# Reading a minibinder's interface with a CopG family regulator

The target is a CopG family transcriptional regulator from the Terrabacteria group. Its binding site is mostly helical, with an alanine-rich patch and a stretch where tryptophan and valine lie among charged side chains.

Target sequence: MAKRAATPVRFDETVATRLASFARRHPGMSLSGAVNLLVDEGLRTLEHPGIVFREGPTGRRAGLAGGPDVWEVLRALRSARSAEPERDDDGVLALVAEHAGLSLRAVQAALGYWASYPEEIEAELDDADHAEGAVELAWRRKRDLLAR

The starting minibinder, 71 residues in four helices: SPEERIEELIDLLEELAEAYKDQRGRRESIERIIEELRRYKDPEEAVRALRRVRRYLIFLGLARLQRFVRD

Folding the sequences together gives this model.
């Protein structure tokens, strides 16, 4: 079977050094893996102005510069939609922006990113629900024991 | 009692804040809720503190915790 052909690329020395350092900080990541990841992130930022990528507990994730991760904005939007069923969509976005200290444009950027990469963000929401559930379960067990 | 509800909610929120120690924004949001819950001086203020925090929980995406602030 035919293999995907390599695309040769020459990096400036300082870029090559920084790529090697990045790959070292992520155990198990090849140089090719690091390049693909970082280029894809850059292309996504160009397509979704206002979205940046940073380290999260399960890997790299999308977020608002100086603000929350995209998944956090989506969870807040869902909660606000549910809490305000008669408010129009733009009003719900504005409520989340106001309470989160974000511009309306930032909330819209997070929503747009989720619309393009929904499976990625839904996985992060699931991870957060699982982690929070585990914390609450452990807490409840301790309280139930000590209340006896 | 509303004071016992506040104590219980703070205890859980402190566990959640620790779980989010590497996510500064989320940890700080939880810590602000804890601070608000600690401001009361009497039982009536405790009830009002729980009502205010309910809105924070909804709009910060922590709606599952609002069960601690019912009534």
């Amino acid at each position: 079977m035919a293999k995907r052909a390599a695309t040769p690329v020459r990096f400036d020395e300082t870029v090559a050094t920084r790529l090697a350092s990045f790959a070292r900080r992520h155990p198990g990541m090849s140089l090719s893996g690091a390049v693909n990841l970082l280029v894809d992130e850059g292309l996504r930022t160009l397509e979704h102005p206002g979205i940046v990528f940073r380290e999260g507990p399960t890997g790299r994730r999308a977020g608002l510069a100086g603000g929350p991760d995209v998944w956090e904005v989506l969870r807040a939007l869902r909660s606000a939609r549910s809490a305000e069923p008669e408010r129009d969509d733009d009003g719900v976005l504005a409520l989340v922006a106001e309470h989160a200290g974000l511009s309306l444009r930032a909330v819209q950027a997070a929503l747009g990113y989720w619309a393009s990469y929904p499976e990625e963000i839904e996985a992060e929401l699931d991870d957060a629900d699982h982690a929070e559930g585990a914390v609450e379960l452990a807490w409840r067990r301790k309280r139930d024991l000590l209340a006896r | 009692s509303p004071e016992e509800r506040i104590e219980e909610l703070i205890d859980l929120l402190e566990e959640l804040a620790e779980a989010y120690k590497d996510q500064r924004g989320r940890r700080e949001s939880i810590e602000r809720i804890i601070e608000e819950l600690r401001r009361y001086k009497d039982p009536e203020e405790a009830v009002r503190a729980l009502r205010r925090v309910r809105r924070y929980l909804i709009f910060l995406g922590l709606a599952r915790l609002q069960r601690f602030v019912r009534d």

All structures here are computed, and every change in binding is judged from a prediction, with no laboratory measurement behind it. A script chooses the mutations, and each design is built on and compared with the best one so far, called the baseline.

## Helix 1 and the start of helix 2

What happens when L16V shortens a leucine in the binder's first helix? Predicted affinity decreases. Leu16 rests against the target's Glu132 and Val135, whereas valine only grazes Val135. Although binder Ile58 gains a backbone hydrogen bond to target Ser79, the likely reading is that valine, a carbon shorter and branched close to the backbone, cannot fill the same space. Leu16 stays.

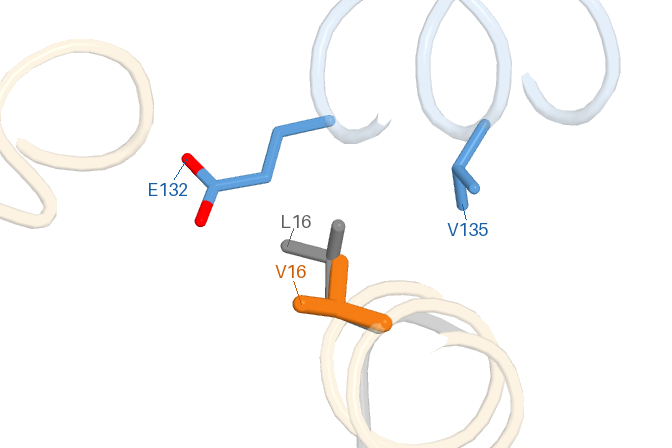
L16V beside target Glu132 and Val135, with the old side chain in gray, the new one in orange and target residues in blue. Each close-up shows one of several predicted models, with close polar atoms joined by dashes; the description keeps to bonds found in a majority of the models.

How does the binder take G25F, which puts an aromatic ring on a glycine in helix 2? The mutation is predicted to stabilize the complex. Glycine has no consistent contact with the target, but Phe25 lies against Gly67 and Pro68 in a target loop and against Ala100. Binder Leu60 also comes to rest on Ala100. These small target residues plausibly leave an open surface for a flat, nonpolar ring to cover. G25F enters the baseline.

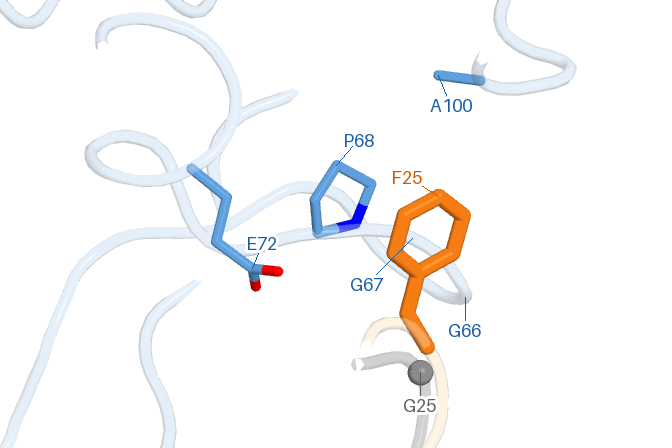
G25F with target Gly66, Gly67, Pro68, Glu72 and Ala100.

What about Y20I+F25D+L62W, spread over helices 1, 2 and 4? This design is predicted to impair binding. Isoleucine gives up the hydrogen bond and packing that Tyr20 makes with target Glu132, and Asp25 keeps none of the phenylalanine's contacts. Trp62, for all its size, only brushes target Arg75 and Glu132, as leucine does. Losing the rings at 20 and 25 is the probable cost, though their shares cannot be separated. The baseline stands.

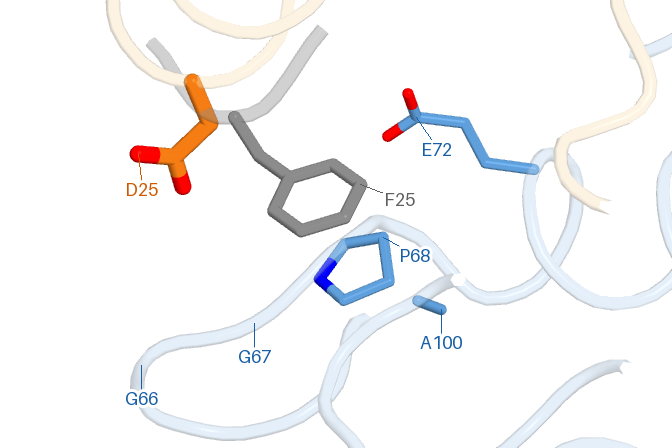
F25D with target Gly66, Gly67, Pro68, Glu72 and Ala100.

## Around the target's Trp139 and Glu72

Does a single hydroxyl matter, as added by F68Y in helix 4? It is expected to enhance affinity. Tyr68 keeps the ring's packing against target Trp139 and adds a hydrogen bond to Glu136. Tyrosine seems well suited to a spot where an aromatic surface adjoins a carboxylate, since it can serve both. F68Y is carried forward.

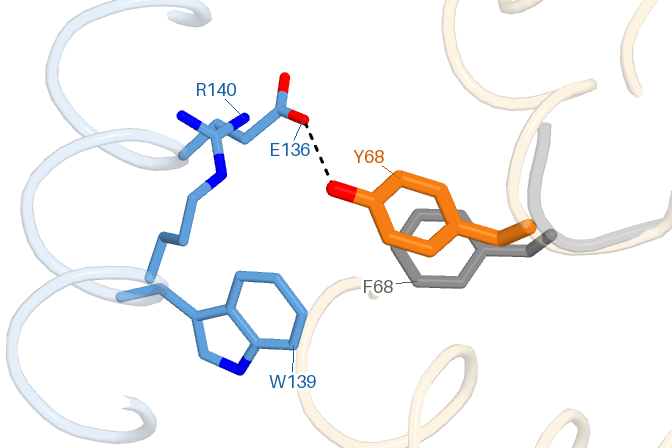
F68Y near target Glu136, Trp139 and Arg140.

What follows from D11S+Q23N+R67K, polar swaps in helix 1, the loop after it and helix 4? Predicted affinity increases, and all three join the baseline. Ser11 keeps the hydrogen bond to target Trp139 and replaces aspartate's salt bridge to Arg143 with a hydrogen bond, while binder Glu7 now pairs with that arginine. Asn23 trades glutamine's packing on target Pro57 for a hydrogen bond to Glu72. Lys67 retains the salt bridge to target Glu136 without arginine's close approach to the positive Arg140. Better-matched polar partners may explain the gain, but no single mutation can claim it.

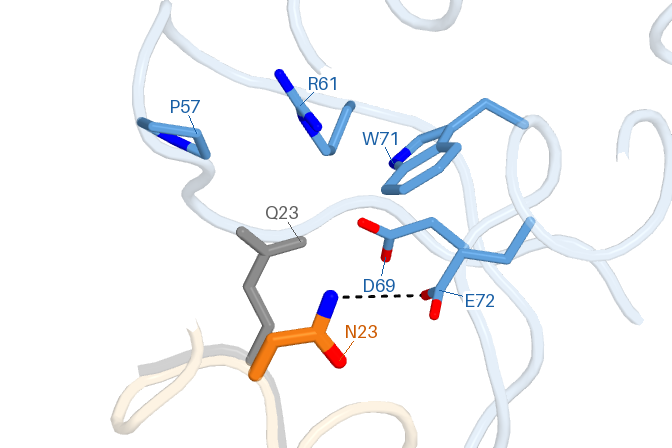
Q23N among target Pro57, Arg61, Asp69, Trp71 and Glu72.

## Helix 3 and the contacts flanking it

Suppose F59S exchanges a ring in helix 3 for a small polar side chain: what then? The change is predicted to destabilize the complex. Phe59 nestles among the target's Ala80, Glu84, Leu95 and His99. Serine reaches only His99, touching it and forming a hydrogen bond. That bond apparently cannot repay the loss of so much nonpolar packing, and Phe59 is retained.

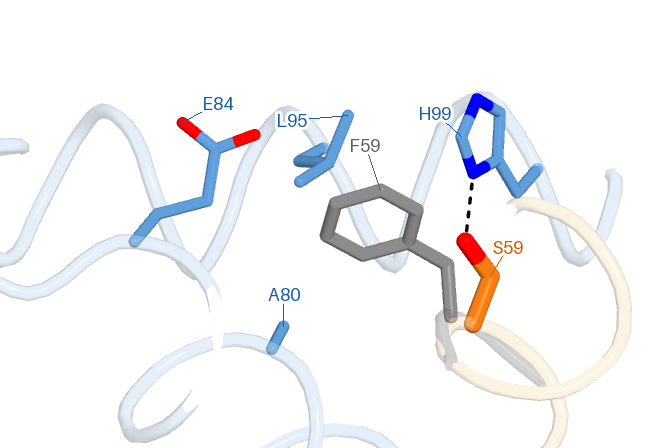
F59S with target Ala80, Glu84, Leu95 and His99.

How does N23K+R26K+L60R fare, with positive side chains in the first loop, helix 2 and helix 3? It is expected to reduce affinity, so the baseline holds. Locally the contacts look attractive. Lys23 replaces a hydrogen bond with salt bridges to target Asp69 and Glu72 and leans on Trp71, Lys26 does what arginine does, and Arg60 keeps leucine's packing while adding a hydrogen bond to the backbone of target His99. Elsewhere, however, binder Glu7 and Ser11 let go of target Arg143, and binder Tyr56 leaves His99. Those losses may outweigh the gains, which is a reason to inspect the whole interface.

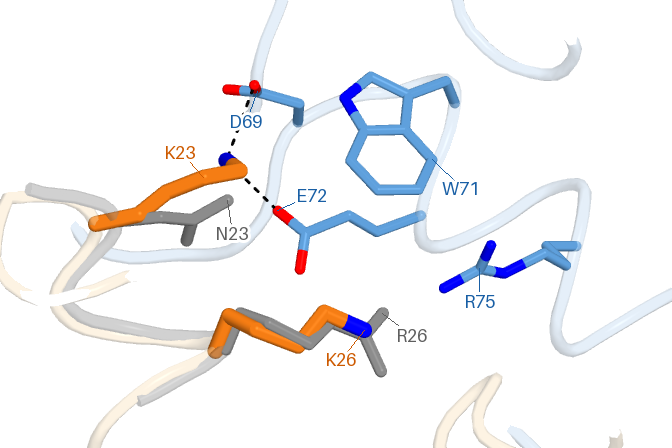
N23K+R26K beside target Asp69, Trp71, Glu72 and Arg75.

What does Y68I do, placing a branched aliphatic side chain in helix 4? Predicted affinity falls. Ile68 still touches target Glu136 and Trp139 but has no hydroxyl to bond with the glutamate, and several salt bridges rearrange elsewhere. Both phenylalanine and isoleucine trail tyrosine here, which points to the hydrogen bond as the useful feature. Tyr68 remains.

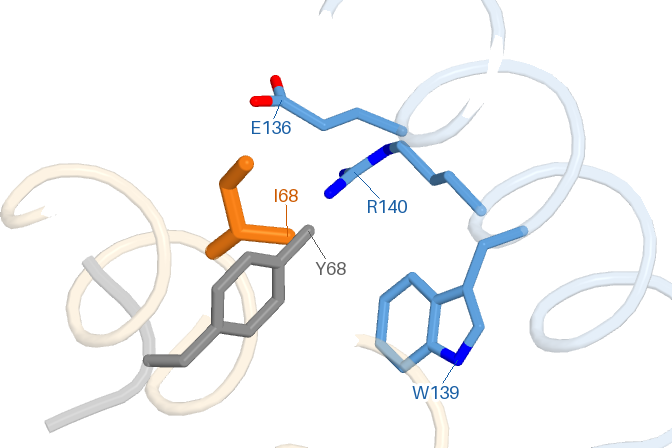
Y68I near target Glu136, Trp139 and Arg140, with the old binder laid onto the new pose.

And if F59Y adds a hydroxyl to the ring in helix 3? Predicted affinity is essentially unchanged. Tyr59 preserves the packing against target Ala80, Glu84, Leu95 and His99, and forms a hydrogen bond to Glu84. Together with the serine result, this suggests that the ring does the work. A new hydrogen bond need not pay, since its partners give up bonds to water to make it. The baseline keeps Phe59.

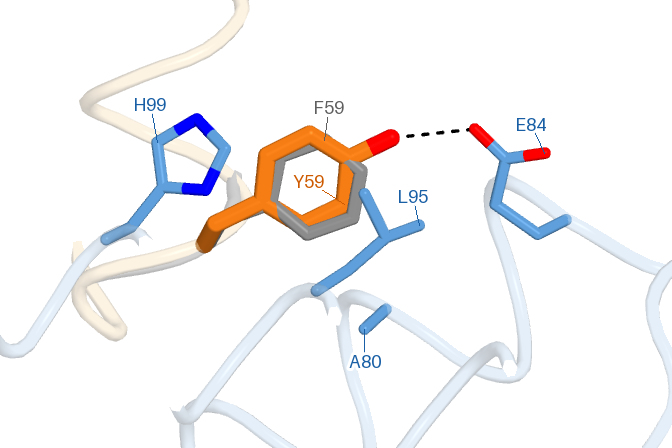
F59Y with target Ala80, Glu84, Leu95 and His99.

## Along the target's Arg75 and Ser79

Does L62F, a larger side chain at the start of helix 4, make a difference? The complex is predicted to be about as stable as before. Leu62 only skims target Arg75, and phenylalanine finds no lasting contact. Nearby, binder Arg64 gains polar contacts with target Asp129, and binder Ile58 swaps packing on Ser79 for a backbone hydrogen bond. Extra bulk at 62 appears to have little to grip, and the mutation is not adopted.

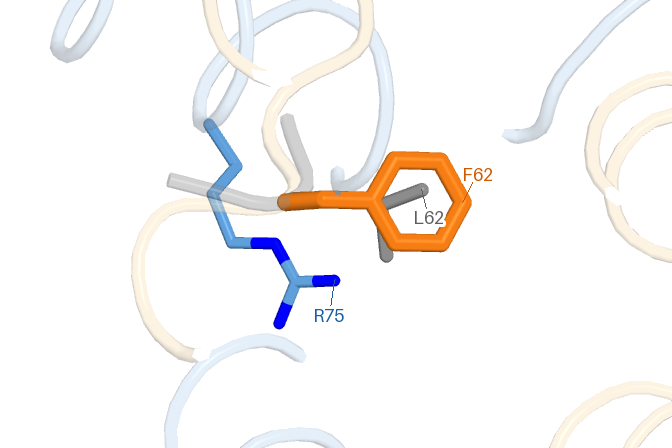
L62F next to target Arg75.

What comes of L12E+I58T+L62Q, which makes hydrophobic positions in helices 1, 3 and 4 polar? It is predicted to impair binding severely. In the baseline, Leu12 lies against target Glu136 and Trp139, Ile58 against Ser79 and Ala83, and Leu62 just reaches Arg75. The mutant cannot be placed reliably on the target, so there are no new contacts to read. Lost nonpolar packing, repulsion between Glu12 and target Glu136, or a disturbed binder fold could each contribute. The design is set aside.

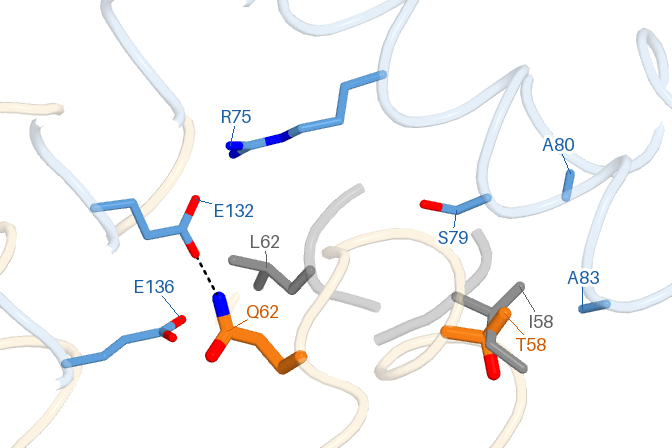
I58T+L62Q with target Arg75, Ser79, Ala80, Ala83, Glu132 and Glu136.

Where does S11V+E15Q+I58V lead, with two mutations in helix 1 and one in helix 3? The combination is predicted to destabilize the complex. Val11 touches target Trp139 but cannot make serine's hydrogen bonds to it or to Arg143. Neutral Gln15 stays on Trp139 and loses the salt bridge to target Lys142, while Val58 keeps isoleucine's partners. Binder Glu7 and Glu8 lose salt bridges too. A thinner polar network along helix 1 is a reasonable explanation, though the smaller side chain at 58 may share the blame. None of the three is kept.

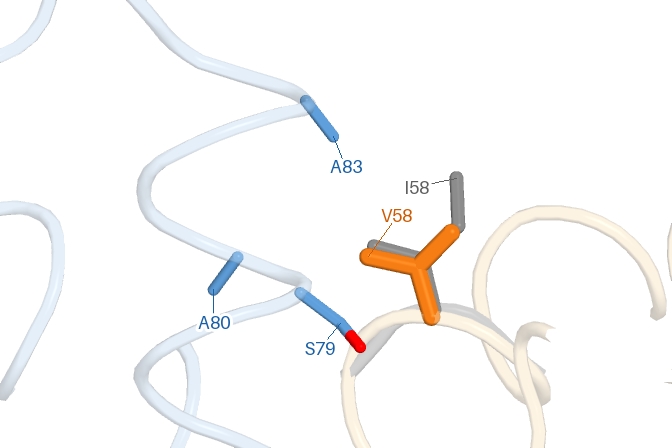
I58V against target Ser79, Ala80 and Ala83.

What should we expect of A19H+R26I+L60R, in helices 1, 2 and 3? Predicted binding stays about level. His19 settles on target Val135, which alanine hardly reaches. Ile26 rests on target Trp71 and Glu72, shedding both arginine's salt bridge to Glu72 and its proximity to the like-charged Arg75. Arg60 again bonds to the backbone of target His99, and binder Tyr56 again loses that histidine. The effects may cancel or may each be small, and the baseline is unchanged.

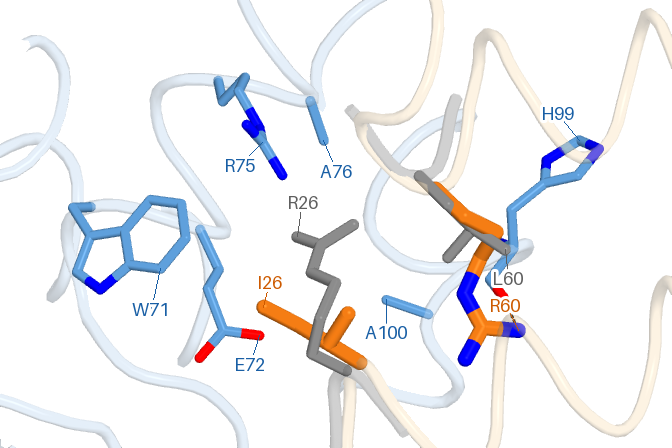
R26I+L60R with target Trp71, Glu72, Arg75, Ala76, His99 and Ala100.

What if R26M alone removes that charge from helix 2? Affinity is expected to remain much the same. Methionine keeps the packing on target Glu72, while the attraction to Glu72 and the repulsion from Arg75 vanish together. Other contacts shift in both directions. A salt bridge made next to a like charge seems to be worth little overall, but with no predicted gain from replacing it, Arg26 stays.

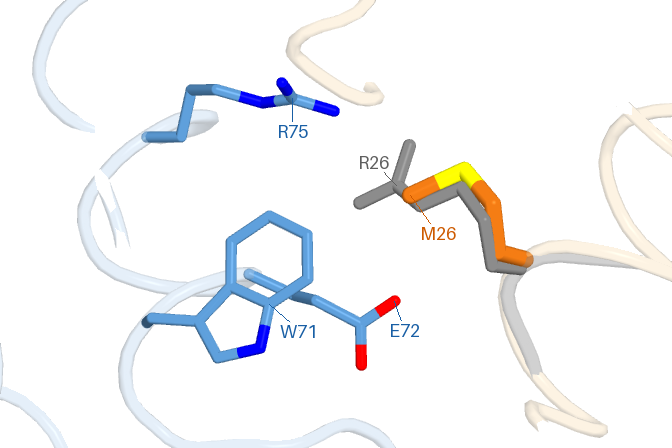
R26M beside target Trp71, Glu72 and Arg75.

How does helix 3 respond to I58L, which only moves a branch along the side chain? Predicted affinity drops. Leu58 touches target Ser79 and Ala83 just as isoleucine does, and even adds a backbone hydrogen bond to Ser79, so its own contacts do not explain the result. Its neighbor Phe59 loses contact with target Glu84, hinting that the shape at 58 influences how the helix sits. Ile58 is kept.

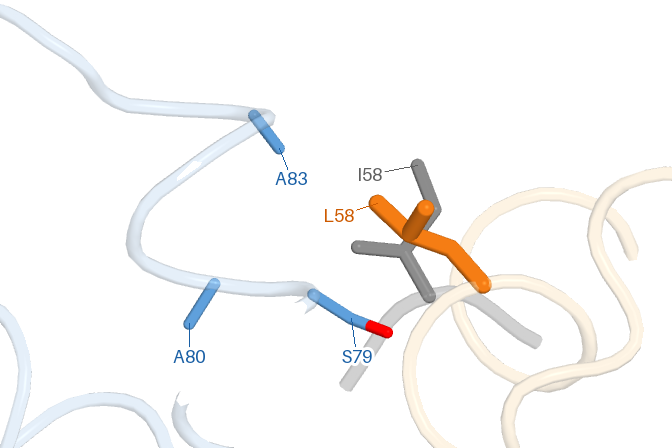
I58L against target Ser79, Ala80 and Ala83.

## Around the target's Glu132

What is the effect of Y20H, one polar ring for another in helix 1? It is expected to reduce affinity sharply. Like tyrosine, His20 both touches target Glu132 and forms a hydrogen bond with it. Salt bridges reshuffle elsewhere and binder Phe59 slips off target Glu84, but these contacts do not account for so large a loss. Perhaps the shorter histidine can reach its partner only at a cost to the overall fit. Tyr20 remains in the baseline.

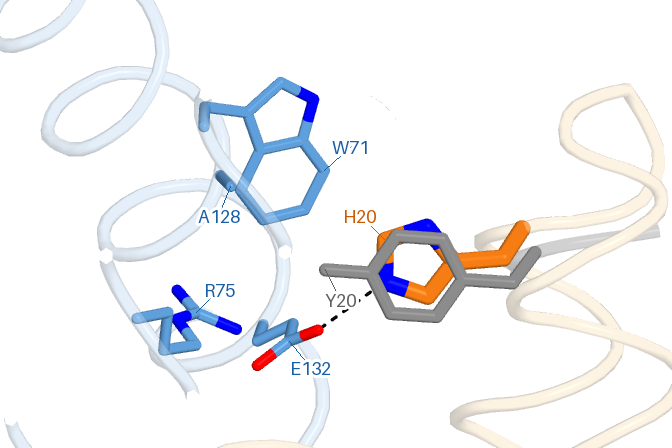
Y20H among target Trp71, Arg75, Ala128 and Glu132.

And how does histidine do in helix 4, as R64H? There is little change in predicted affinity. Arg64 lies along target Glu132 and forms a salt bridge with Glu136, whereas His64 makes a hydrogen bond to Glu132. This acidic surface appears to accept either arrangement, possibly because binder Lys67 and Tyr68 also engage Glu136. The baseline retains Arg64.

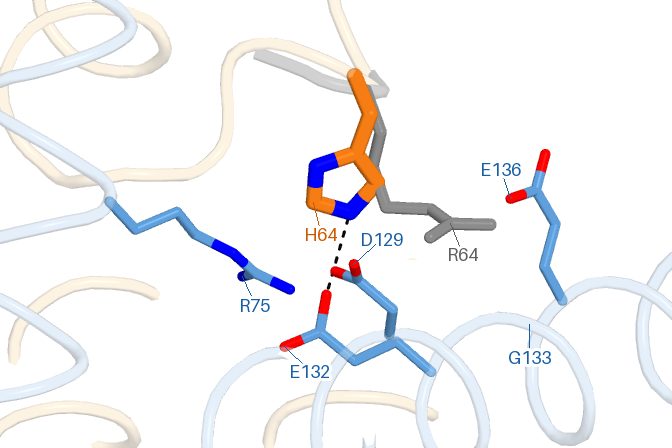
R64H with target Arg75, Asp129, Glu132, Gly133 and Glu136.

## The interface as a whole

The best design carries D11S+Q23N+G25F+R67K+F68Y. Its predicted binding is far better than that of the starting design, and its interface is modelled with confidence.

Final sequence: SPEERIEELISLLEELAEAYKDNRFRRESIERIIEELRRYKDPEEAVRALRRVRRYLIFLGLARLQKYVRD

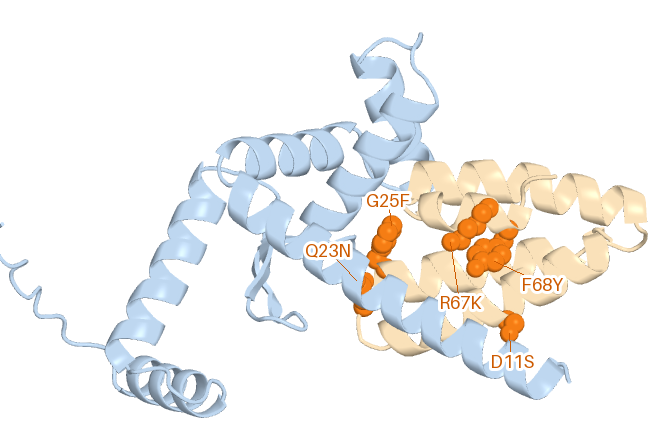
The final complex, with the target in pale blue, the binder in pale orange and side chains that differ from the start as orange spheres.

So what does this target want from a binder? The predictions favor aromatic side chains at specific binder positions: phenylalanine at 25 over target Gly67, Pro68 and Ala100, phenylalanine or tyrosine at 59 among Ala80, Leu95 and His99, and tyrosines at 20 and 68 to bond with Glu132 and Glu136. They also favor particular aliphatic shapes, leucine at 16 and isoleucine at 58. Binder Leu12 looks worth keeping against target Trp139, though it is never changed alone.

Around these anchors, the predictions favor polar partners for the target's Trp139, Lys142, Arg143, Glu72 and Glu136. Binder Ser11, Glu15, Asn23 and Lys67 supply them, on evidence that comes only from combined mutations. Positions 26, 62 and 64 tolerate the single substitutions tried. The changes to avoid, by these predictions, are shrinking or removing the anchoring rings, reshaping the side chains at 16 and 58, making several hydrophobic positions polar at once, and adding local salt bridges or hydrogen bonds at the expense of contacts already in place.